Side-chain changes in a minibinder against bacterial ribonuclease VapC

Target, ribonuclease VapC: MSKNLILDTCALVWLVADDERLSMTARKEIEAAELVFVSPISAWEVSLKAARGGLELPLPPLEWFNRALVAHHLVLANLSVEIMVAANQLPWHHRDPADRFIIATAKQEGLAIVTADARFAAYEVDSIK

Starting binder, 63 residues: MSQLEQAIIITIIDIPELKKELDKAIKNAKNGEDNKMKIYRLRLKIRRAKKYLEHLIKKLKAQ

The two are predicted to dock like this:
């Protein structure tokens, strides 16, 4: 059975940039997935990094994000009040608010997370490195 | 035109383009190229693009 996936922010950036840091295993799982989701929180995170000079984008961040969704056939996940509350109830193995929202989304929606971050494994969610 | 409508139109165009790539890979395999993995990946990519389009159309109808 094919799985539904959600990308963490780094995986999104690497996918769009065709960056080799996104593993071949992850690329194959994305190709085989039924739907691949991205959280709106990743747009916030990308725009913050671009504003601080930590990420170079070839387009303004909003345009970059919207084009990435269409080019890679990525579904925008909901970021509900329930998910935002649930993120703060997660054990504190990982402190980054953006990643906690993605983990909470994955747990609520039954998604596997594409991430290179080993800390995601602590949250009883399937992860793909 | 809304961003949802634009995404639908682009995806409607994307799928035939992927099918052309698939047809070319199949033709090249018949001419002796080892394209089995490329063909497999193109079929998966087309399948996911169709599921994505289906999702967008459902979202448009729900408006």
């Amino acid at each position: 059975m094919s799985k539904n996936l959600i990308l963490d922010t780094c995986a999104l950036v690497w996918l769009v940039a065709d960056d080799e840091r996104l593993s071949m295993t992850a690329r194959k799982e994305i190709e085989a997935a039924e739907l691949v989701f991205v959280s709106p929180i990743s747009a916030w995170e990308v725009s913050l990094k671009a504003a601080r000079g930590g990420l170079e984008l070839p387009l303004p961040p909003l345009e970059w994000f919207n084009r990435a969704l269409v080019a890679h056939h990525l579904v925008l996940a909901n970021l509900s009040v329930e998910i935002m509350v649930a993120a703060n109830q997660l054990p504190w193995h990982h402190r980054d608010p953006a990643d906690r929202f993605i983990i909470a989304t994955a747990k609520q929606e039954g998604l596997a997370i594409v991430t290179a971050d080993a800390r995601f494994a602590a949250y009883e969610v399937d992860s793909i490195k | 035109m809304s961003q949802l409508e634009q995404a639908i139109i682009i995806t409607i165009i994307d799928i035939p383009e992927l099918k052309k790539e698939l047809d070319k890979a199949i033709k090249n395999a018949k001419n002796g190229e080892d394209n089995k993995m490329k063909i497999y990946r193109l079929r998966l990519k087309i399948r996911r693009a169709k599921k994505y389009l289906e999702h967008l159309i459902k979202k448009l109808k729900a408006q």

The site on the target combines helix residues, including I30, E31, A32, L69, V70 and H72, with strand residues L35 and V36 and loop residues such as S2, A33, E34, H73, L74 and V75. The binder meets it mainly through its second helix, between R41 and H55, while its first helix contributes I10 and D14. All structures and outcomes here are computed, not measured. Each design applies changes to the reference, the best binder so far.

Design 1 is D14H/Y52L. In the reference, D14 hydrogen-bonds to target H73, while Y52 bonds to the backbone of target L69 and lies against target H73, L74 and V75. Predicted affinity falls sharply. No reliable bound arrangement emerges, so neither change can be singled out.

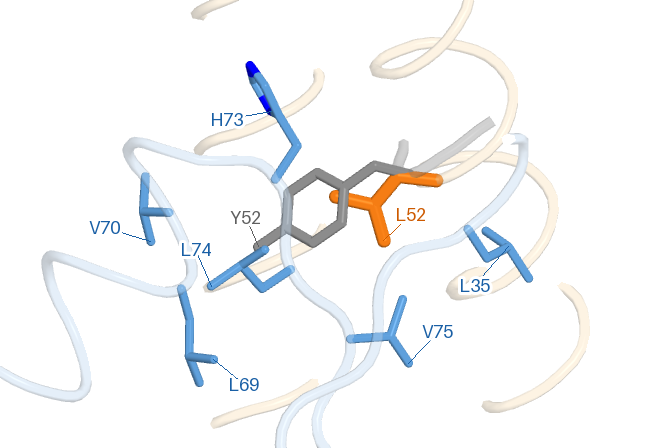
Y52L near target L69 and H73 to V75, with the old side chain gray, the new one orange and target residues blue. Each close-up shows one of several predicted models, with close polar atoms joined by dashes; the text follows the consensus of the predictions, so the two can differ.

Design 2, L44V/Y52T, shortens the leucine resting on target E31 and A32 and the tyrosine covering target H73 to V75. It ranks far lower. The binder's placement is uncertain, perhaps because these short, branched residues reach less far and suit a helix less well.

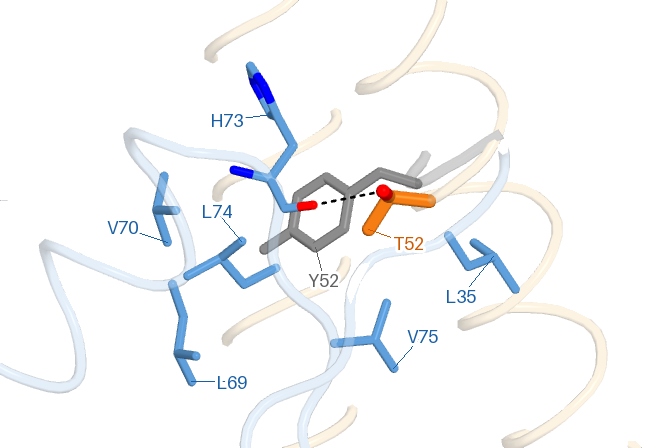
Y52T beside target L69 and H73 to V75.

Design 3, K51R/H55Y, changes second-helix residues that touch target E34 and V75, respectively. The modelled interaction gets stronger, and this becomes the reference. R51 adds a salt bridge to target E34, Y55 reaches target L35 as well as V75, and binder K45 now meets target E31. Charge pairing and broader hydrophobic cover may both contribute.

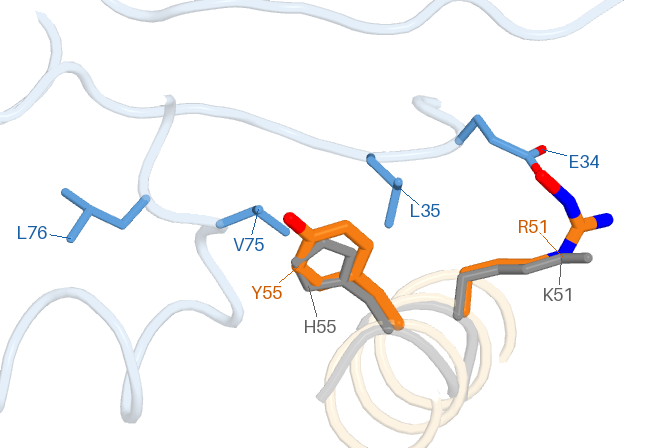
K51R/H55Y with target E34, L35, V75 and L76.

Design 4, R51F/Y52W, replaces the arginine paired with target E34 and enlarges the ring on target H73 to V75. Predicted affinity drops steeply. F51 touches target E34 but cannot form a salt bridge. W52 trades target V75 for V70 and bonds to the backbone of target L74 instead of L69. Binder D14 loses its hydrogen bond and K45 its contact, suggesting a wider disturbance.

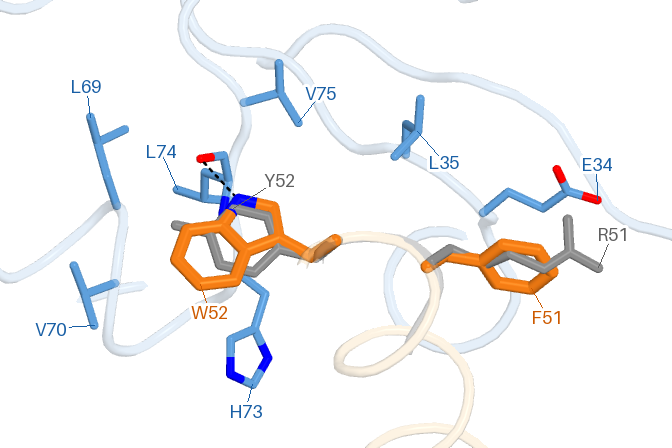
R51F/Y52W with target E34, V70 and H73 to V75.

In design 5, D14N/R51Q, neutral amides replace the charged partners of target H73 and E34. The modelled interaction is much weaker. N14 only grazes target V70 and H73, and Q51 stays against target E34 without a salt bridge. Either lost polar link could account for this.

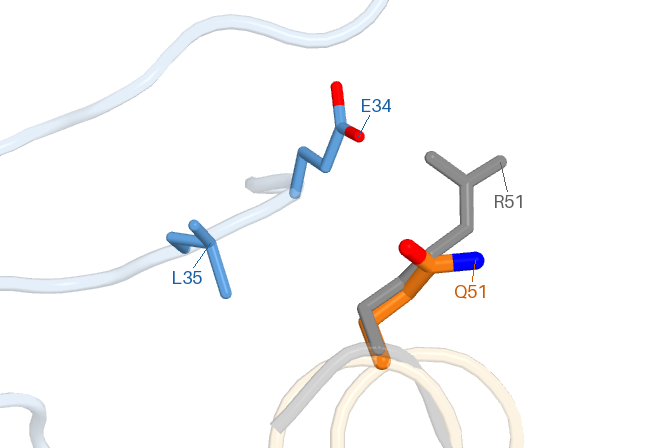
R51Q beside target E34 and L35.

Design 6 is R48K/R51K. R48 hydrogen-bonds to the backbone of target I30, H72 and H73 and nestles against target A33 and V36; R51 pairs with target E34. The design ranks far lower and has no dependable pose, although charge is conserved. The starting binder accommodates K51, which points to position 48, where lysine probably cannot reproduce arginine's spread of hydrogen bonds.

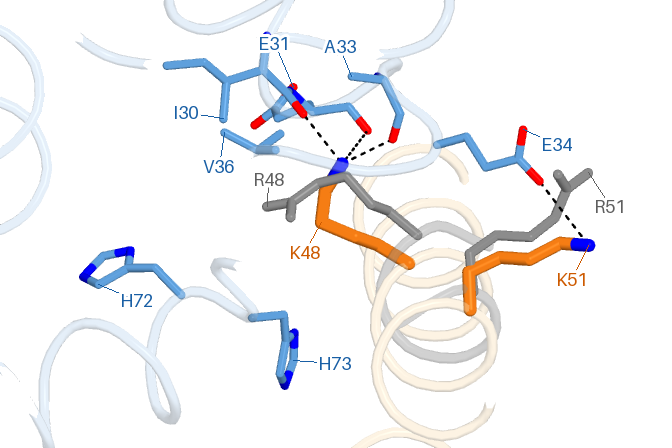
R48K/R51K with target I30, E34, H72 and H73.

Design 7, R47Q/Y55F, changes an arginine bonded to target S2 and the backbone of target A32, and removes the hydroxyl from the ring on target L35 and V75. Predicted affinity is about level, and the reference stays. Q47 makes no lasting contact and F55 keeps only target V75, but R51 gains bonds to the backbone of target A33 and E34, which may compensate.

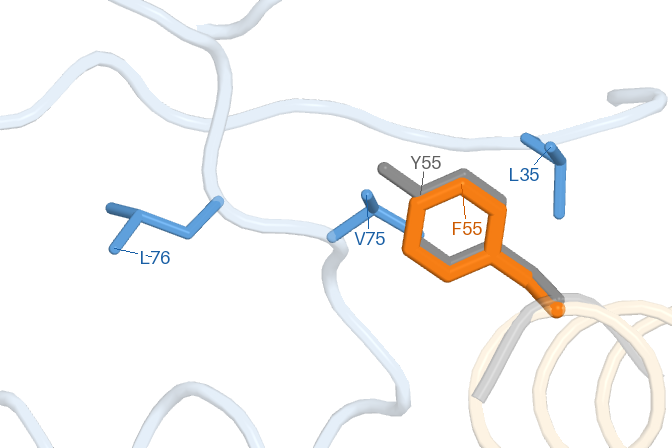
Y55F beside target L35, V75 and L76.

Design 8, G32S/K45R, alters a loop glycine with no stable target contact and a second-helix lysine touching target E31. Predicted affinity rises, and both changes join K51R/H55Y in the reference. S32 still lacks a stable contact and R45 still touches target E31, so the contacts do not explain the gain.

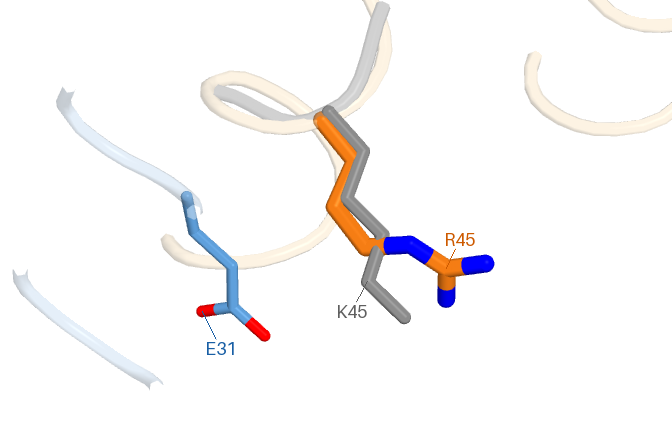
K45R beside target E31.

Design 9 is I10L/Y55I, where I10 sits on target V70 and Y55 on target L35 and V75. It ranks far below the reference. Both replacements keep those partners and binder Q3 reaches target N66, but D14 and R45 lose contact with target H73 and E31, respectively. The altered shapes may shift how the helices sit.

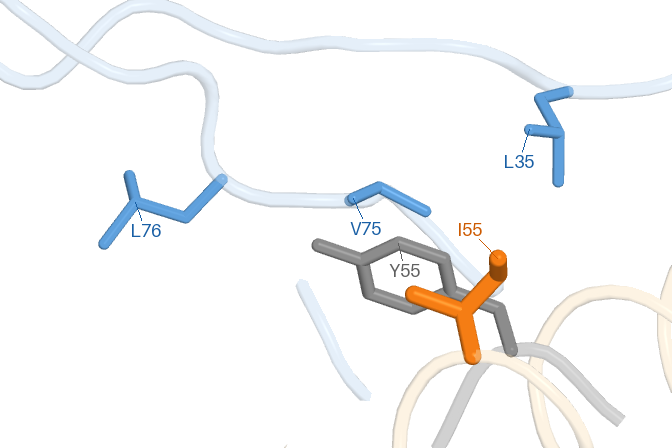
Y55I beside target L35, V75 and L76.

Design 10, L44F/Y52F, puts phenylalanine in place of the residues touching target E31 and A32 and target H73 to V75. The modelled interaction gets weaker. Both positions retain their partners, leaving the cause unclear; extra bulk at 44 and the missing hydroxyl at 52 are both candidates.

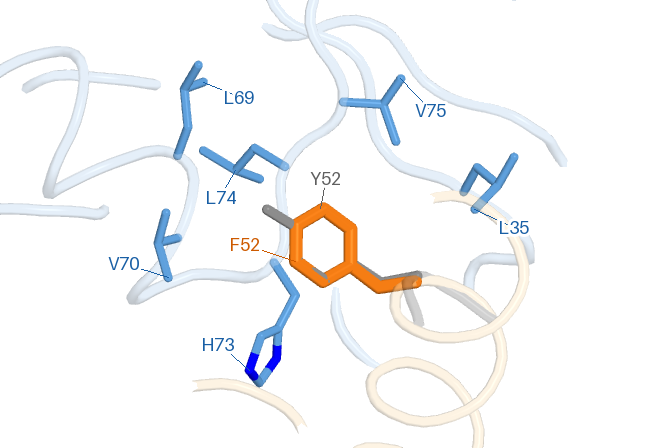
Y52F beside target L69 and H73 to V75.

Design 11, R48A/R51H, replaces the arginines that hold the target backbone and target E34. Predicted affinity falls a long way. A48 merely brushes target E31, H51 touches target E34 without a salt bridge, and D14 leaves target H73. Losing the polar links of both arginines is the likely cause.

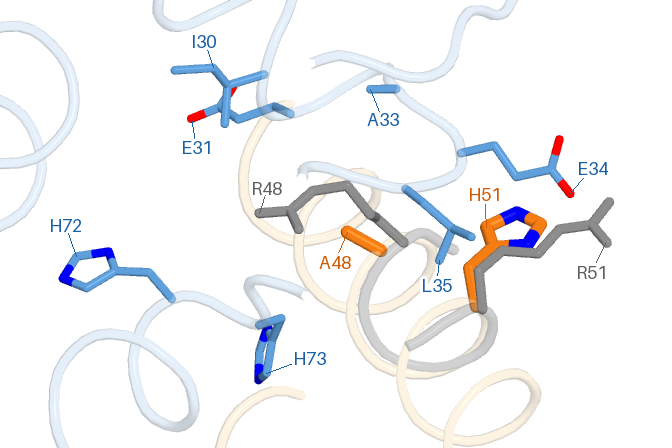
R48A/R51H with target I30, E31, E34, H72 and H73.

Design 12, R48E/A49L, reverses the charge facing the target backbone and enlarges the alanine against target H73. It ranks far lower, with no convincing placement. Glutamate cannot donate hydrogen bonds to backbone carbonyls, and leucine may crowd the histidine.

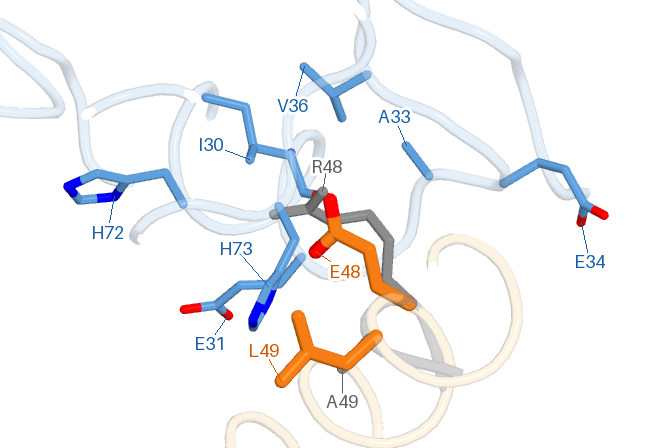
R48E/A49L laid onto the reference pose, near target I30, H72 and H73.

Design 13 is R47E/Y52N. In this reference, R47 bonds to target S2 and forms a salt bridge with target E34, while Y52 covers target H73 to V75. The modelled interaction weakens greatly, and the pose is unresolved. E47 may repel target E34, and asparagine offers little nonpolar surface.

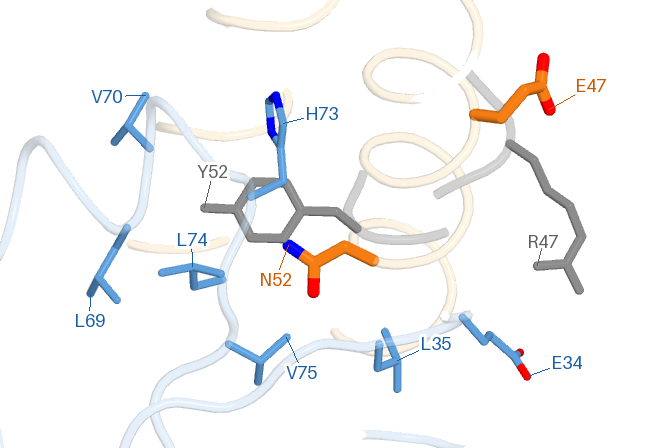
R47E/Y52N with target E34 and H73 to V75.

Design 14, R51I/Y52M, substitutes nonpolar chains for the partner of target E34 and the ring on target H73 to V75. There is a large fall in predicted affinity. The binder cannot be placed reliably, plausibly because isoleucine has no charge to pair and flexible methionine lacks a flat face.

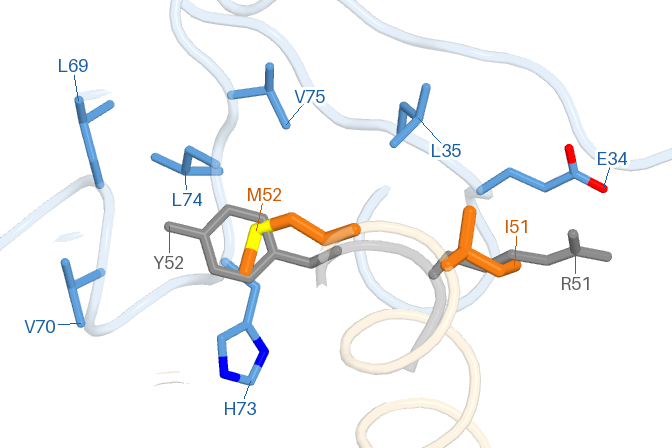
R51I/Y52M with target E34 and H73 to V75.

Design 15, Y52R/Y55L, replaces both tyrosines over target L35 and H73 to V75. Its rank is much lower, and no well-defined complex results. This largely nonpolar patch probably suits rings better than a charged chain and a smaller leucine.

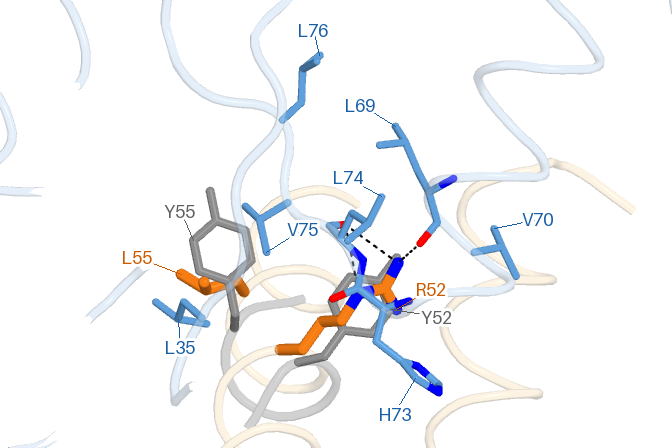
Y52R/Y55L with target L35 and H73 to L76.

Design 16, I10V/Y55L, trims the side chains on target V70 and on target L35 and V75. The modelled interaction becomes far weaker. V10 still meets target V70, but L55 keeps only target V75, and D14 loses target H73. Since design 7 gives up target L35 at no net cost, that loss alone is an unlikely explanation.

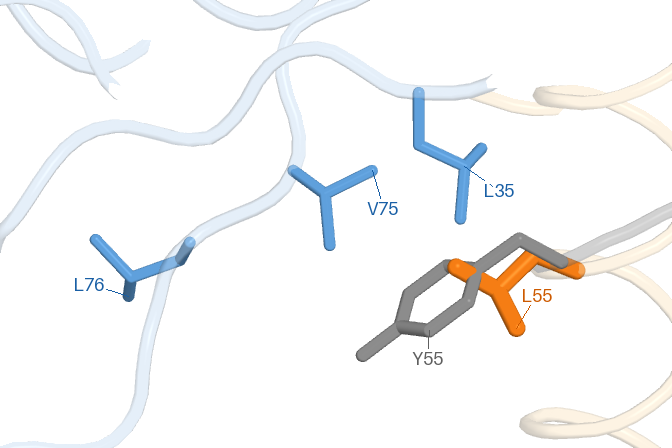
Y55L beside target L35, V75 and L76.

Design 17, R48N/Y52V, shortens the arginine bonded to the target backbone and the tyrosine on target H73 to V75. Predicted affinity is far lower. The bound geometry is uncertain; both replacements are probably too short to make the original contacts.

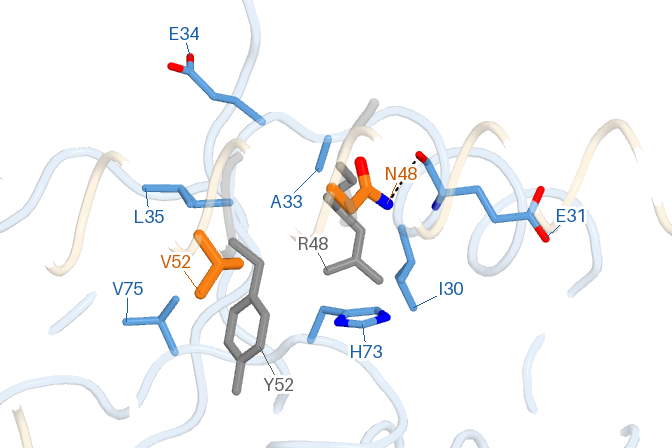
R48N/Y52V with target I30, A33, H73 and V75.

Design 18, R48M/Y52F, changes the same backbone-bonding arginine and loop-covering tyrosine. It ranks far lower. M48 lies against target I30, V36 and H73 without hydrogen bonds, F52 adds target V70, and binder D14 and R41 lose their packing against target H73 and E31, respectively. The fall exceeds that of design 10, which also carries F52, suggesting that filling the space at 48 cannot replace its bonds.

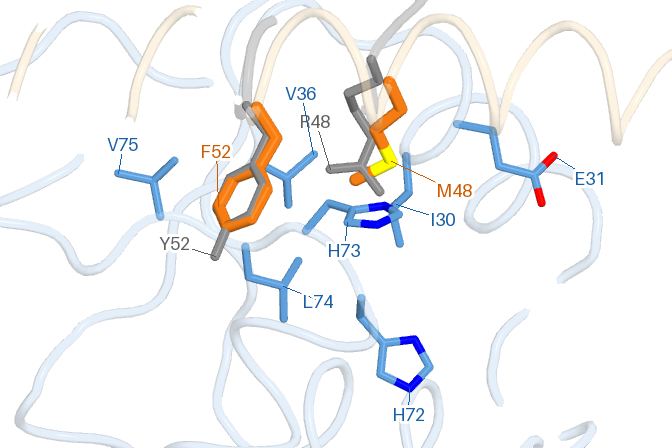
R48M/Y52F with target I30, V36 and H72 to V75.

Design 19, L44I/A49H, changes the leucine on target E31 and A32 and the alanine on target H73. Predicted affinity falls heavily, with no trustworthy pose. As in design 12, a larger residue at 49 may not fit, although its effect is not isolated.

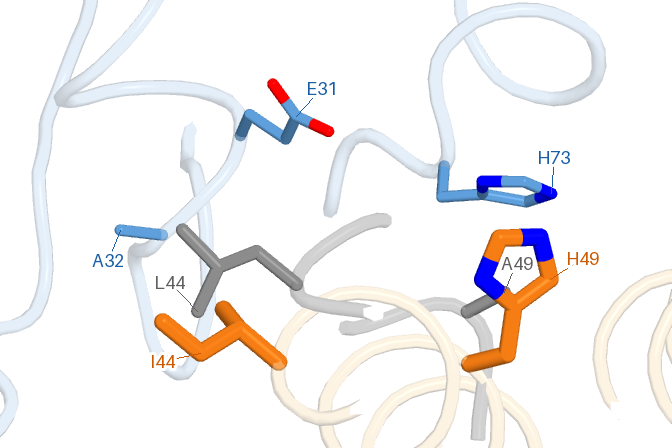
L44I/A49H with target E31, A32 and H73.

The best binder is design 8, which carries G32S/K45R/K51R/H55Y, ranks far above the start and has a confidently predicted interface. Its sequence is: MSQLEQAIIITIIDIPELKKELDKAIKNAKNSEDNKMKIYRLRLRIRRAKRYLEYLIKKLKAQ

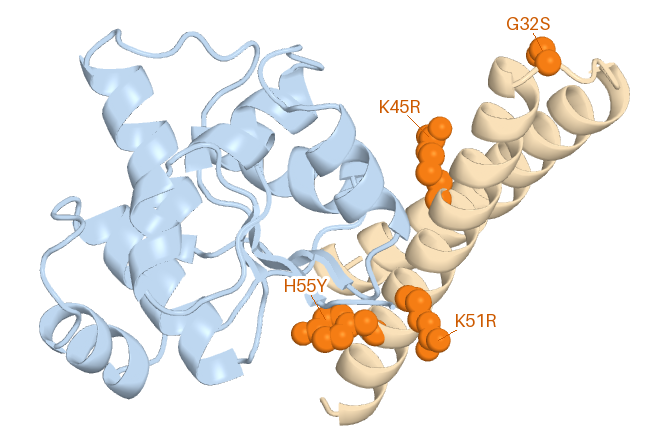
The whole final complex, with the target pale blue, the binder pale orange and side chains that differ from the start as orange spheres.

Against this site, the predictions favor arginine at binder position 48, bridging the backbone of target I30, H72 and H73, and tyrosine at 52, covering target H73 to V75. They also favor arginine at 51 to pair with target E34, and tyrosine, or perhaps phenylalanine, at 55 over target V75. Around these, the best binder places R41, L44 and R45 by target E31, D14 and the small A49 by target H73, and A7 and I10 on target V70. Position 47 appears to tolerate glutamine.

The predictions disfavor replacing R48 or Y52, removing the charge at 51, placing acids at 47 or 48, enlarging 49 and using aliphatic residues at 55. Because every design combines two changes, these preferences for single positions remain inferences.